The target is an integron gene cassette protein from Actinomycetes, possibly a single domain of it.

Target sequence: MTLNKSGKMWRGEEFADLAEFIRHFQAGGYPVDTVVESTCRPCGGYSFRVALDDEEGCAQRVCVNCGVAAFIADSAEYWTEADPGECECPCGGDEFTVAVGFALRDGQDVRWISVGLRCLTDNSLGVYTDWKIDYSPTEHLFNQA

Starting binder: RKIYADYLGFNYTLEEKAEGVLRRMRKHKDFSVEELAEILRHYREIFDLSDEEYQRFQRVLYDGLFGEDAFDRYVQ

A model of the two together, with the target as the first chain:
């Protein structure tokens, strides 16, 4: 099954489905120019638990397979001041694939980050947090999904 | 504590979509009137809103972000 839009929670089984949802959600109100799937660098895994602070605008993924943590985008800079919570699907699942949407200013610098998760239990798609980027240069953020 | 997604799907009513967008925009604050106008044109396109739906959507966002009569002041 591909992207299913029949409920208030969209569902999909693949990265492309999550990316389409992230583009449609359009967090921050600006079109999403590119979407990058998160992968665990040490082991190549795609399954994560995610912690985030939606007020601060920062997120960390922890690989389910190998336990390695990584900060999404510029999150490391804000994490010490954050009060993060653990992401949970309405179904109760806490393991996800992750993709990051980047909205660009004039096709160049990142102006908005969206963090989209696909629940591995029921394939629910959601944007769990988003935040503004108001500095430059920002090209390094594309490698920090 | 547990964090859940915000949902802005095709099956939400117009009012649910507008309230969801407003909630996200209030979180981020400091949108200018010009930025809101740009953002709402993007939402009209992706949600495929009719003229009447767009007016209702705009009213929720302008009034929610800039004060109760903001739609009448800025959009007319």
């Amino acid at each position: 099954m591909t992207l299913n839009k029949s409920g208030k929670m969209w569902r999909g089984e693949e990265f492309a489905d999550l990316a389409e949802f992230i583009r449609h959600f359009q967090a921050g109100g600006y079109p999403v120019d590119t979407v990058v799937e998160s992968t665990c660098r040490p082991c190549g895994g795609y399954s994560f638990r995610v912690a985030l602070d939606d007020e601060e605008g920062c997120a960390q993924r922890v690989c389910v397979n190998c336990g390695v943590a990584a900060f999404i985008a510029d999150s490391a800079e804000y994490w010490t001041e954050a009060d993060p919570g653990e992401c949970e699907c309405p179904c109760g699942g806490d393991e996800f694939t992750v993709a990051v949407g980047f909205a660009l200013r004039d096709g160049q610098d990142v102006r908005w980050i969206s963090v989209g998760l696909r629940c591995l239990t029921d394939n629910s798609l959601g944007v769990y947090t988003d935040w503004k980027i108001d500095y430059s240069p920002t090209e390094h953020l594309f490698n920090q999904a | 504590r547990k964090i859940y997604a915000d949902y802005l799907g095709f099956n939400y009513t117009l009012e649910e979509k507008a309230e969801g967008v407003l909630r996200r925009m209030r979180k981020h604050k400091d949108f200018s009137v010009e930025e809101l106008a740009e953002i709402l044109r993007h939402y009209r396109e992706i949600f495929d809103l009719s003229d009447e739906e767009y007016q209702r959507f705009q009213r929720v966002l302008y009034d929610g972000l800039f004060g109760e009569d903001a739609f009448d002041r800025y959009v007319q």

All structures and all verdicts on binding here are computed rather than measured.

## Trial 1: R1M, E16D

The binder's Arg1 forms a salt bridge with target Asp83, and its Glu16 with target Lys8. The computed verdict on this variant is detrimental, so the starting binder remains the working design. Met1 keeps the backbone pairing with target Glu86 but has no charge to offer Asp83, and the shorter Asp16 makes no lasting contact. Either lost bridge could be responsible.

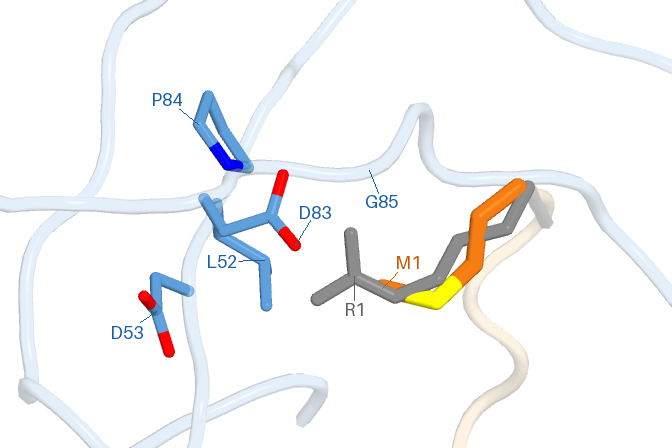
R1M near target Asp83 and Gly85, with the old side chain gray, the new one orange and target residues blue. Throughout, dashed lines are the polar contacts of just the one model drawn; a bond that most other predictions lack is treated as absent in the text.

## Trial 2: Y4N, F31V

Binder Tyr4 hydrogen-bonds to target Glu88 and rests against Cys89, while binder Phe31 grazes target Gly28 and Trp112. Bearing these swaps, the binder is predicted to bind less strongly. Asn4 bonds only to the Glu88 backbone and Val31 leaves the interface, so reduced packing is a plausible cause.

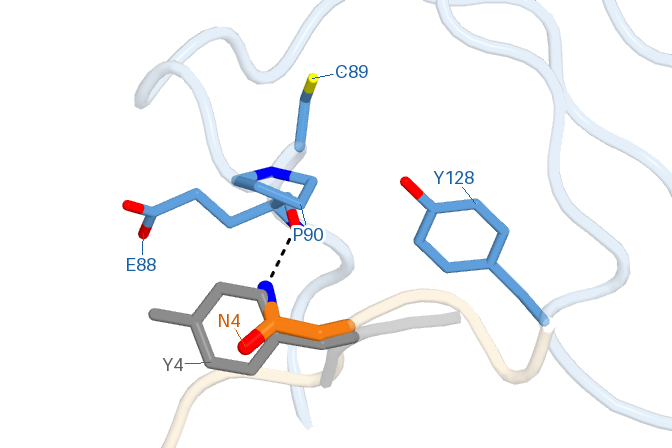
Y4N beside target Glu88, Cys89 and Pro90.

## Trial 3: R24A, I46V

In the binder's first helix, Arg24 pairs with target Asp54 and Asp130. In its second, Ile46 lies against target His24. Predicted affinity declines from the working design. Ala24 and Val46 only brush Asp130 and His24, respectively, suggesting that both positions need more reach, and position 24 a positive charge.

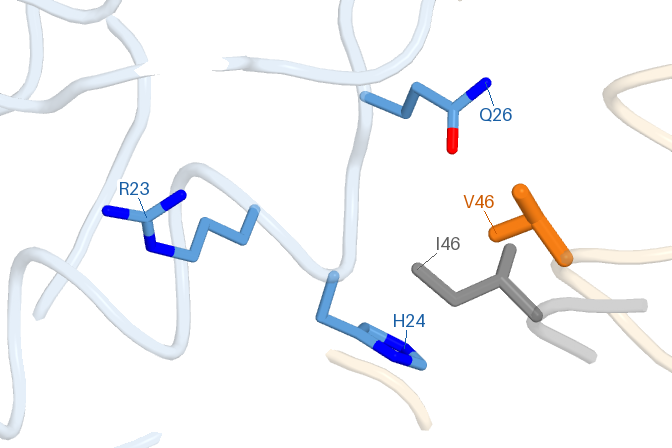
I46V near target Arg23, His24 and Gln26.

## Trial 4: R1K, A5P, H42N

Binder Arg1 pairs with target Asp83, Ala5 sits on target Gly126 and Tyr128, and His42 touches target Pro31. With these swaps, affinity is expected to increase, and all three enter the working design.

Lys1 keeps the salt bridge and adds packing on target Asp83 and Pro84. Pro5 additionally touches target Pro90 and may stiffen the binder's loop. Asn42 retains Pro31 and hydrogen-bonds to the target's Gly29 backbone. Any of these could contribute.

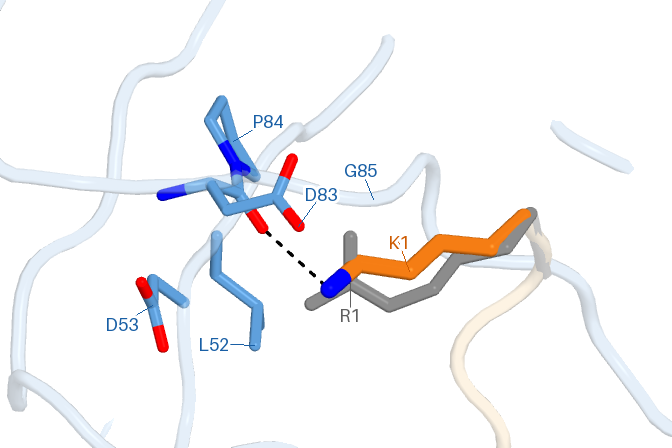
R1K beside target Asp83, Pro84 and Gly85.

## Trial 5: K1E, L8K, Y43L

Binder Lys1 pairs with target Asp83, and Leu8 touches target Phe25. Binder Tyr43 hydrogen-bonds to the target backbone at Gln26 and Gly29. The variant is predicted to be strongly detrimental. Glu1 keeps only its backbone pairing, while Lys8 and Leu43 have no stable partner. Likely costs are an acid facing Asp83, a charge beside an aromatic ring, and the missing tyrosine hydroxyl.

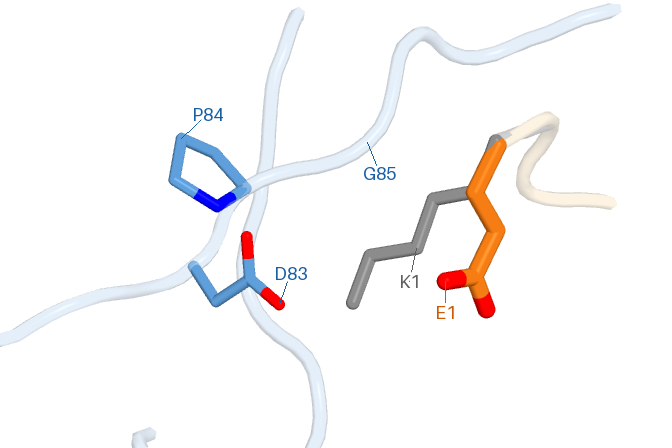
K1E near target Asp83, Pro84 and Gly85.

## Trial 6: Y4Q, N11D

Binder Tyr4 contacts target Glu88 and Cys89, and binder Asn11 hydrogen-bonds to the target backbone from Lys5 to Gly7. So modified, the binder is predicted to bind more strongly, and both swaps are carried forward.

Gln4 now rests on target Pro90, and Asp11 on target Gly7 and Lys8. An acid may suit this lysine-bearing loop, but hydrogen bonds are lost and the contacts do not clearly explain the gain.

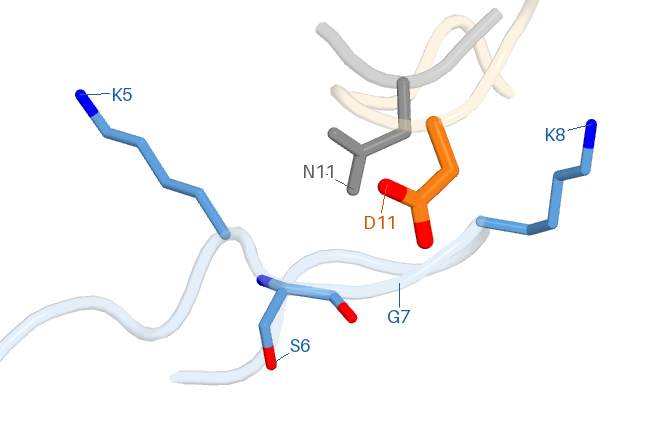
N11D beside target Lys5, Ser6, Gly7 and Lys8.

## Trial 7: G20H, H28R

Binder Gly20 has no regular partner, while His28 touches target Trp112 and hydrogen-bonds to target Asp130. Computed affinity improves on the working design, which takes up both swaps.

His20 reaches target Phe25. Arg28 stays on Trp112 and trades Asp130 for a bond to the target's Gly28 backbone. Binder Arg24 gives up target Asp54 but also meets Phe25, and binder Asp30 pairs with target Lys132. Covering Phe25 more fully may help, though neither swap is tested alone.

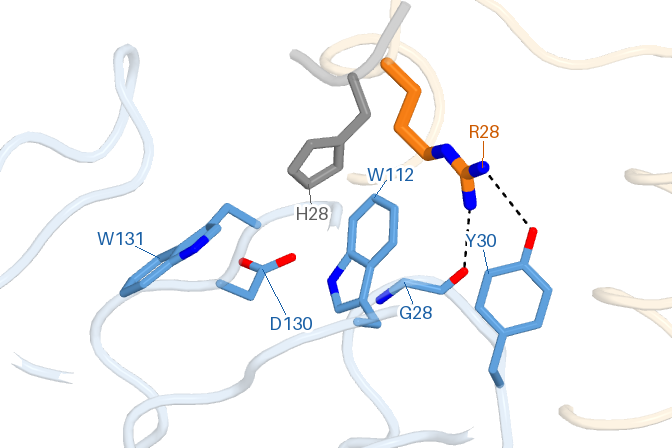
H28R among target Gly28, Trp112 and Asp130.

## Trial 8: I39E, N42A

Binder Ile39 lies across target Gly29 and Tyr30, and binder Asn42 bonds to the Gly29 backbone. Affinity is expected to fall sharply. The variant cannot be placed reliably on the target, so its contacts are unknown. Putting a charge on a packing surface while removing a neighbouring hydrogen bond may undermine the second helix's hold.

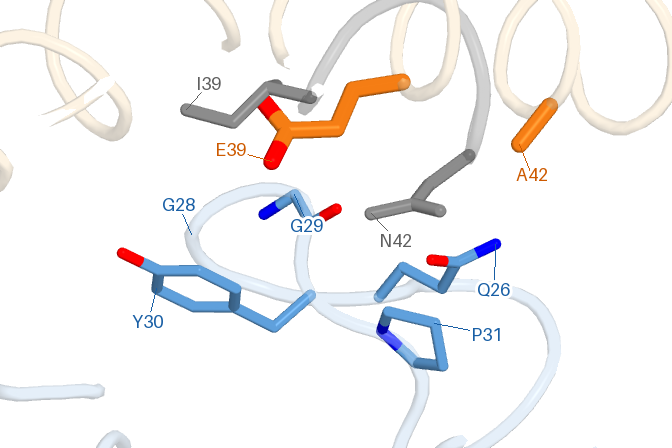
I39E and N42A near target Gly29, Tyr30 and Pro31.

## Trial 9: Q4S, Y43T

Binder Gln4 touches target Pro90, while binder Tyr43 bonds to the target's Gln26 backbone and covers Gly29. The computed verdict is strongly detrimental. Ser4 loses Pro90, Thr43 only skims its partners, and binder Asn42 loses its backbone bond. Both replacements keep a polar group but are probably too short.

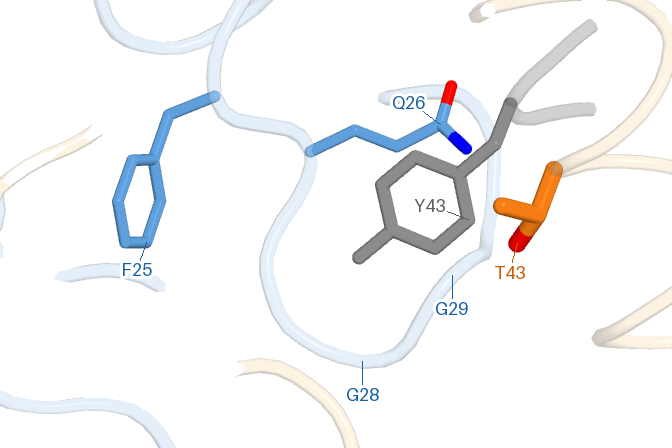
Y43T near target Gln26 and Gly29.

## Trial 10: Y7F, N42G, Y43M

Binder Tyr7 contacts target Lys8, Met9 and Pro90, while Asn42 and Tyr43 bond to the target backbone at Gly29 and Gln26. With these swaps the binder is predicted to bind far less strongly. Phe7 loses Lys8, Gly42 makes little contact, and Met43 covers Gly29 without hydrogen bonding. Packing alone seems insufficient on this loop, and glycine may also loosen the helix.

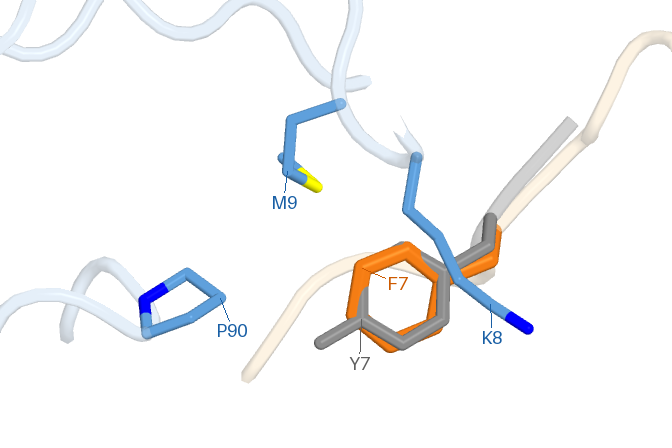
Y7F beside target Lys8, Met9 and Pro90.

## Trial 11: L8F, R28Q

Binder Leu8 nestles against target His24 and Phe25, with a backbone bond to Trp10. Binder Arg28 engages target Gly28 and Trp112. Predicted affinity drops far below the working design. Phe8 retains only Phe25 and Gln28 only Trp112, and neighbouring loop contacts disappear. The ring may fit less well than leucine, and glutamine may lack arginine's reach.

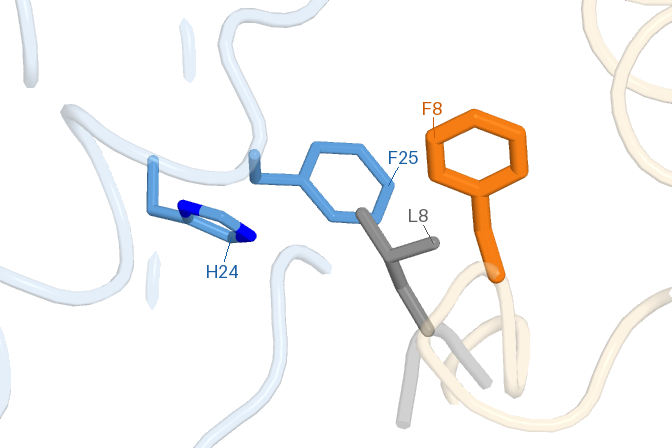
L8F beside target His24 and Phe25.

## Trial 12: R28E, I39A, Y43R

Binder Arg28 bonds to the target's Gly28 backbone, Ile39 covers target Gly29 and Tyr30, and Tyr43 engages target Gln26 and Gly29. Affinity is expected to decrease greatly. Glu28 touches target Trp112 and Lys132 but loses the backbone bond, and Ala39 loses Tyr30. Arg43 bonds to the target backbone at Phe25 and Gln26 yet leaves Gly29, hinting that hydrogen bonds alone cannot replace the packing.

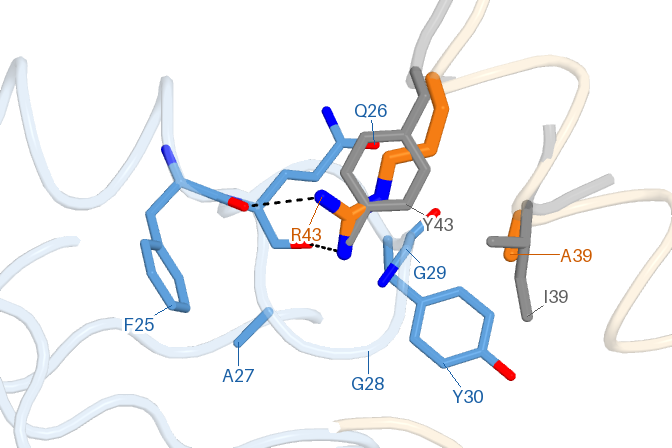
Y43R and I39A along the target from Phe25 to Tyr30.

## Trial 13: K2L, K27R, N42P

Binder Lys2 and Lys27 form salt bridges with target Glu86 and Asp54, respectively, and Asn42 bonds to target Gly29. The variant is judged, by computation, strongly detrimental. No dependable binding arrangement emerges. Leucine cannot pair with an acid and proline tends to disrupt helices, so the conservative K27R may not be at fault.

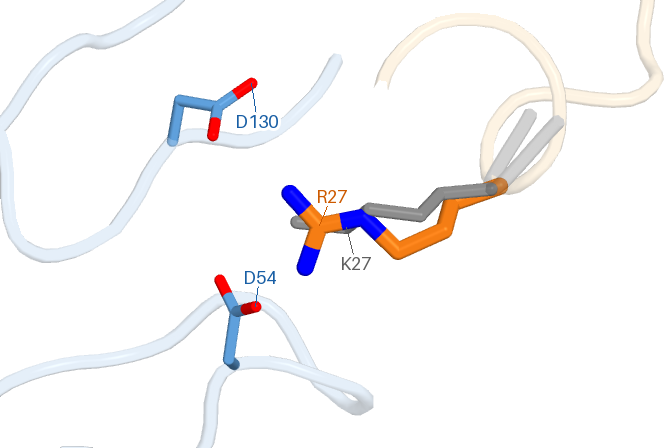
K27R near target Asp54 and Asp130, with the variant overlaid on the earlier design's pose.

## Trial 14: L8Y, R24S

Binder Leu8 contacts target Trp10, His24 and Phe25, while binder Arg24 touches Phe25 and pairs with target Asp130. Carrying these swaps, the binder is predicted to bind less strongly. It shifts on the target, with Tyr8 keeping only Phe25 and Ser24 offering Asp130 a hydrogen bond in place of the salt bridge. As with Phe8, an aromatic ring seems to fit poorly.

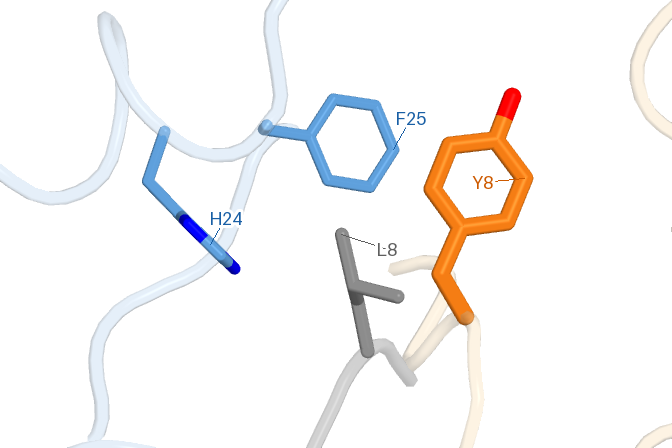
L8Y beside target His24 and Phe25.

## Trial 15: P5L, F47K

Binder Pro5 sits among target Pro90, Gly126 and Tyr128, and binder Phe47 leans on target His24. Modelled affinity declines steeply from the working design. Leu5 loses Pro90, nearby loop contacts also go, and Lys47 has no lasting partner. A more flexible loop and the lost aromatic packing are both plausible causes.

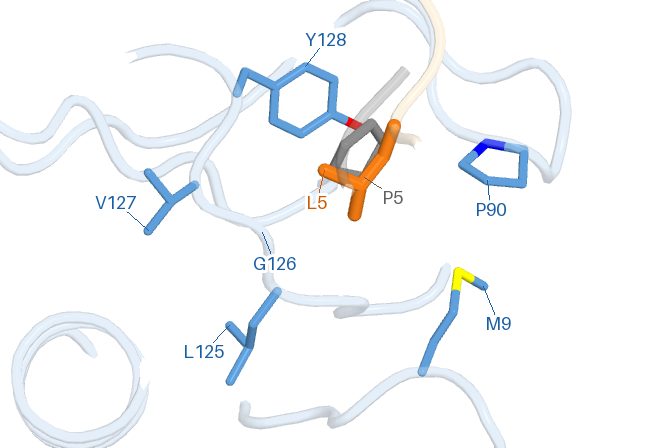
P5L near target Pro90, Gly126 and Tyr128.

## Trial 16: K1D, K2N, N42M

Binder Lys1 and Lys2 pair with target Asp83 and Glu86, and Asn42 bonds to target Gly29. Affinity is expected to drop sharply. The variant's placement is too uncertain to read contacts from. The swaps probably forfeit both salt bridges and the backbone hydrogen bond, and Asp1 may be repelled by the acidic patch.

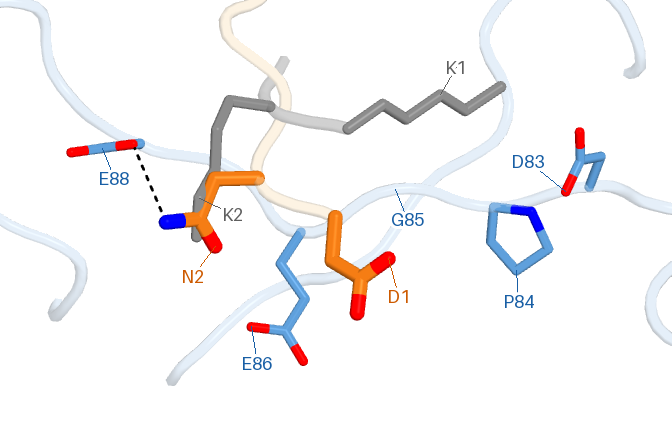
K1D and K2N near target Asp83, Glu86 and Glu88.

## The resulting design

The best design is that of trial 7, carrying R1K, Y4Q, A5P, N11D, G20H, H28R and H42N. It is predicted to bind far better than the starting binder, with a confidently modelled interface.

Final binder: KKIQPDYLGFDYTLEEKAEHVLRRMRKRKDFSVEELAEILRNYREIFDLSDEEYQRFQRVLYDGLFGEDAFDRYVQ

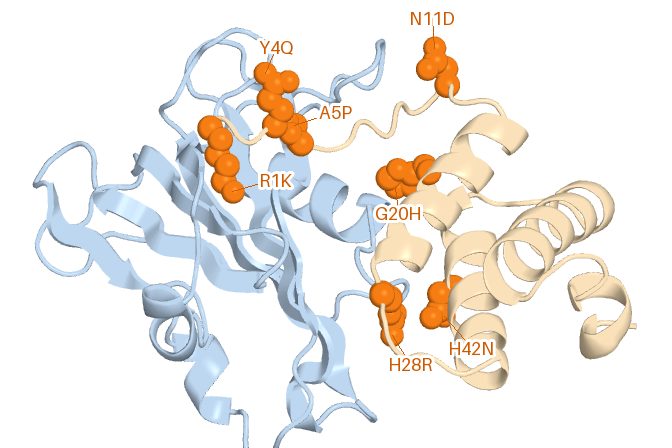
The final complex, with the target pale blue, the binder pale orange and side chains that differ from the start as orange spheres.

## What the predictions favor

Every trial combines swaps, so individual preferences are inferences. At the binder's N-terminus, the predictions favor positive residues at 1 and 2 facing target Asp83 and Glu86, with Ile3 pairing its backbone along the target's strand. Gln4, Pro5 and Tyr7 gather around target Pro90. Leucine suits position 8, against target His24 and Phe25, better than lysine or an aromatic ring.

In and just after the first helix, they favor His20 on target Phe25, basic residues at 24 and 27 for target Asp130 and Asp54, and Arg28 between target Gly28 and Trp112.

The second helix needs both packing and hydrogen bonds: Ile39 on target Gly29 and Tyr30, Asn42 and Tyr43 bonding to the target's exposed backbone, and bulky hydrophobic residues at 46 and 47 on target His24. Every variant replacing Asn42 or Tyr43 is predicted to be far worse.

The changes to avoid are acids at position 1, charges at the packing positions 8, 39 and 47, and shorter side chains at 24, 28 and 43.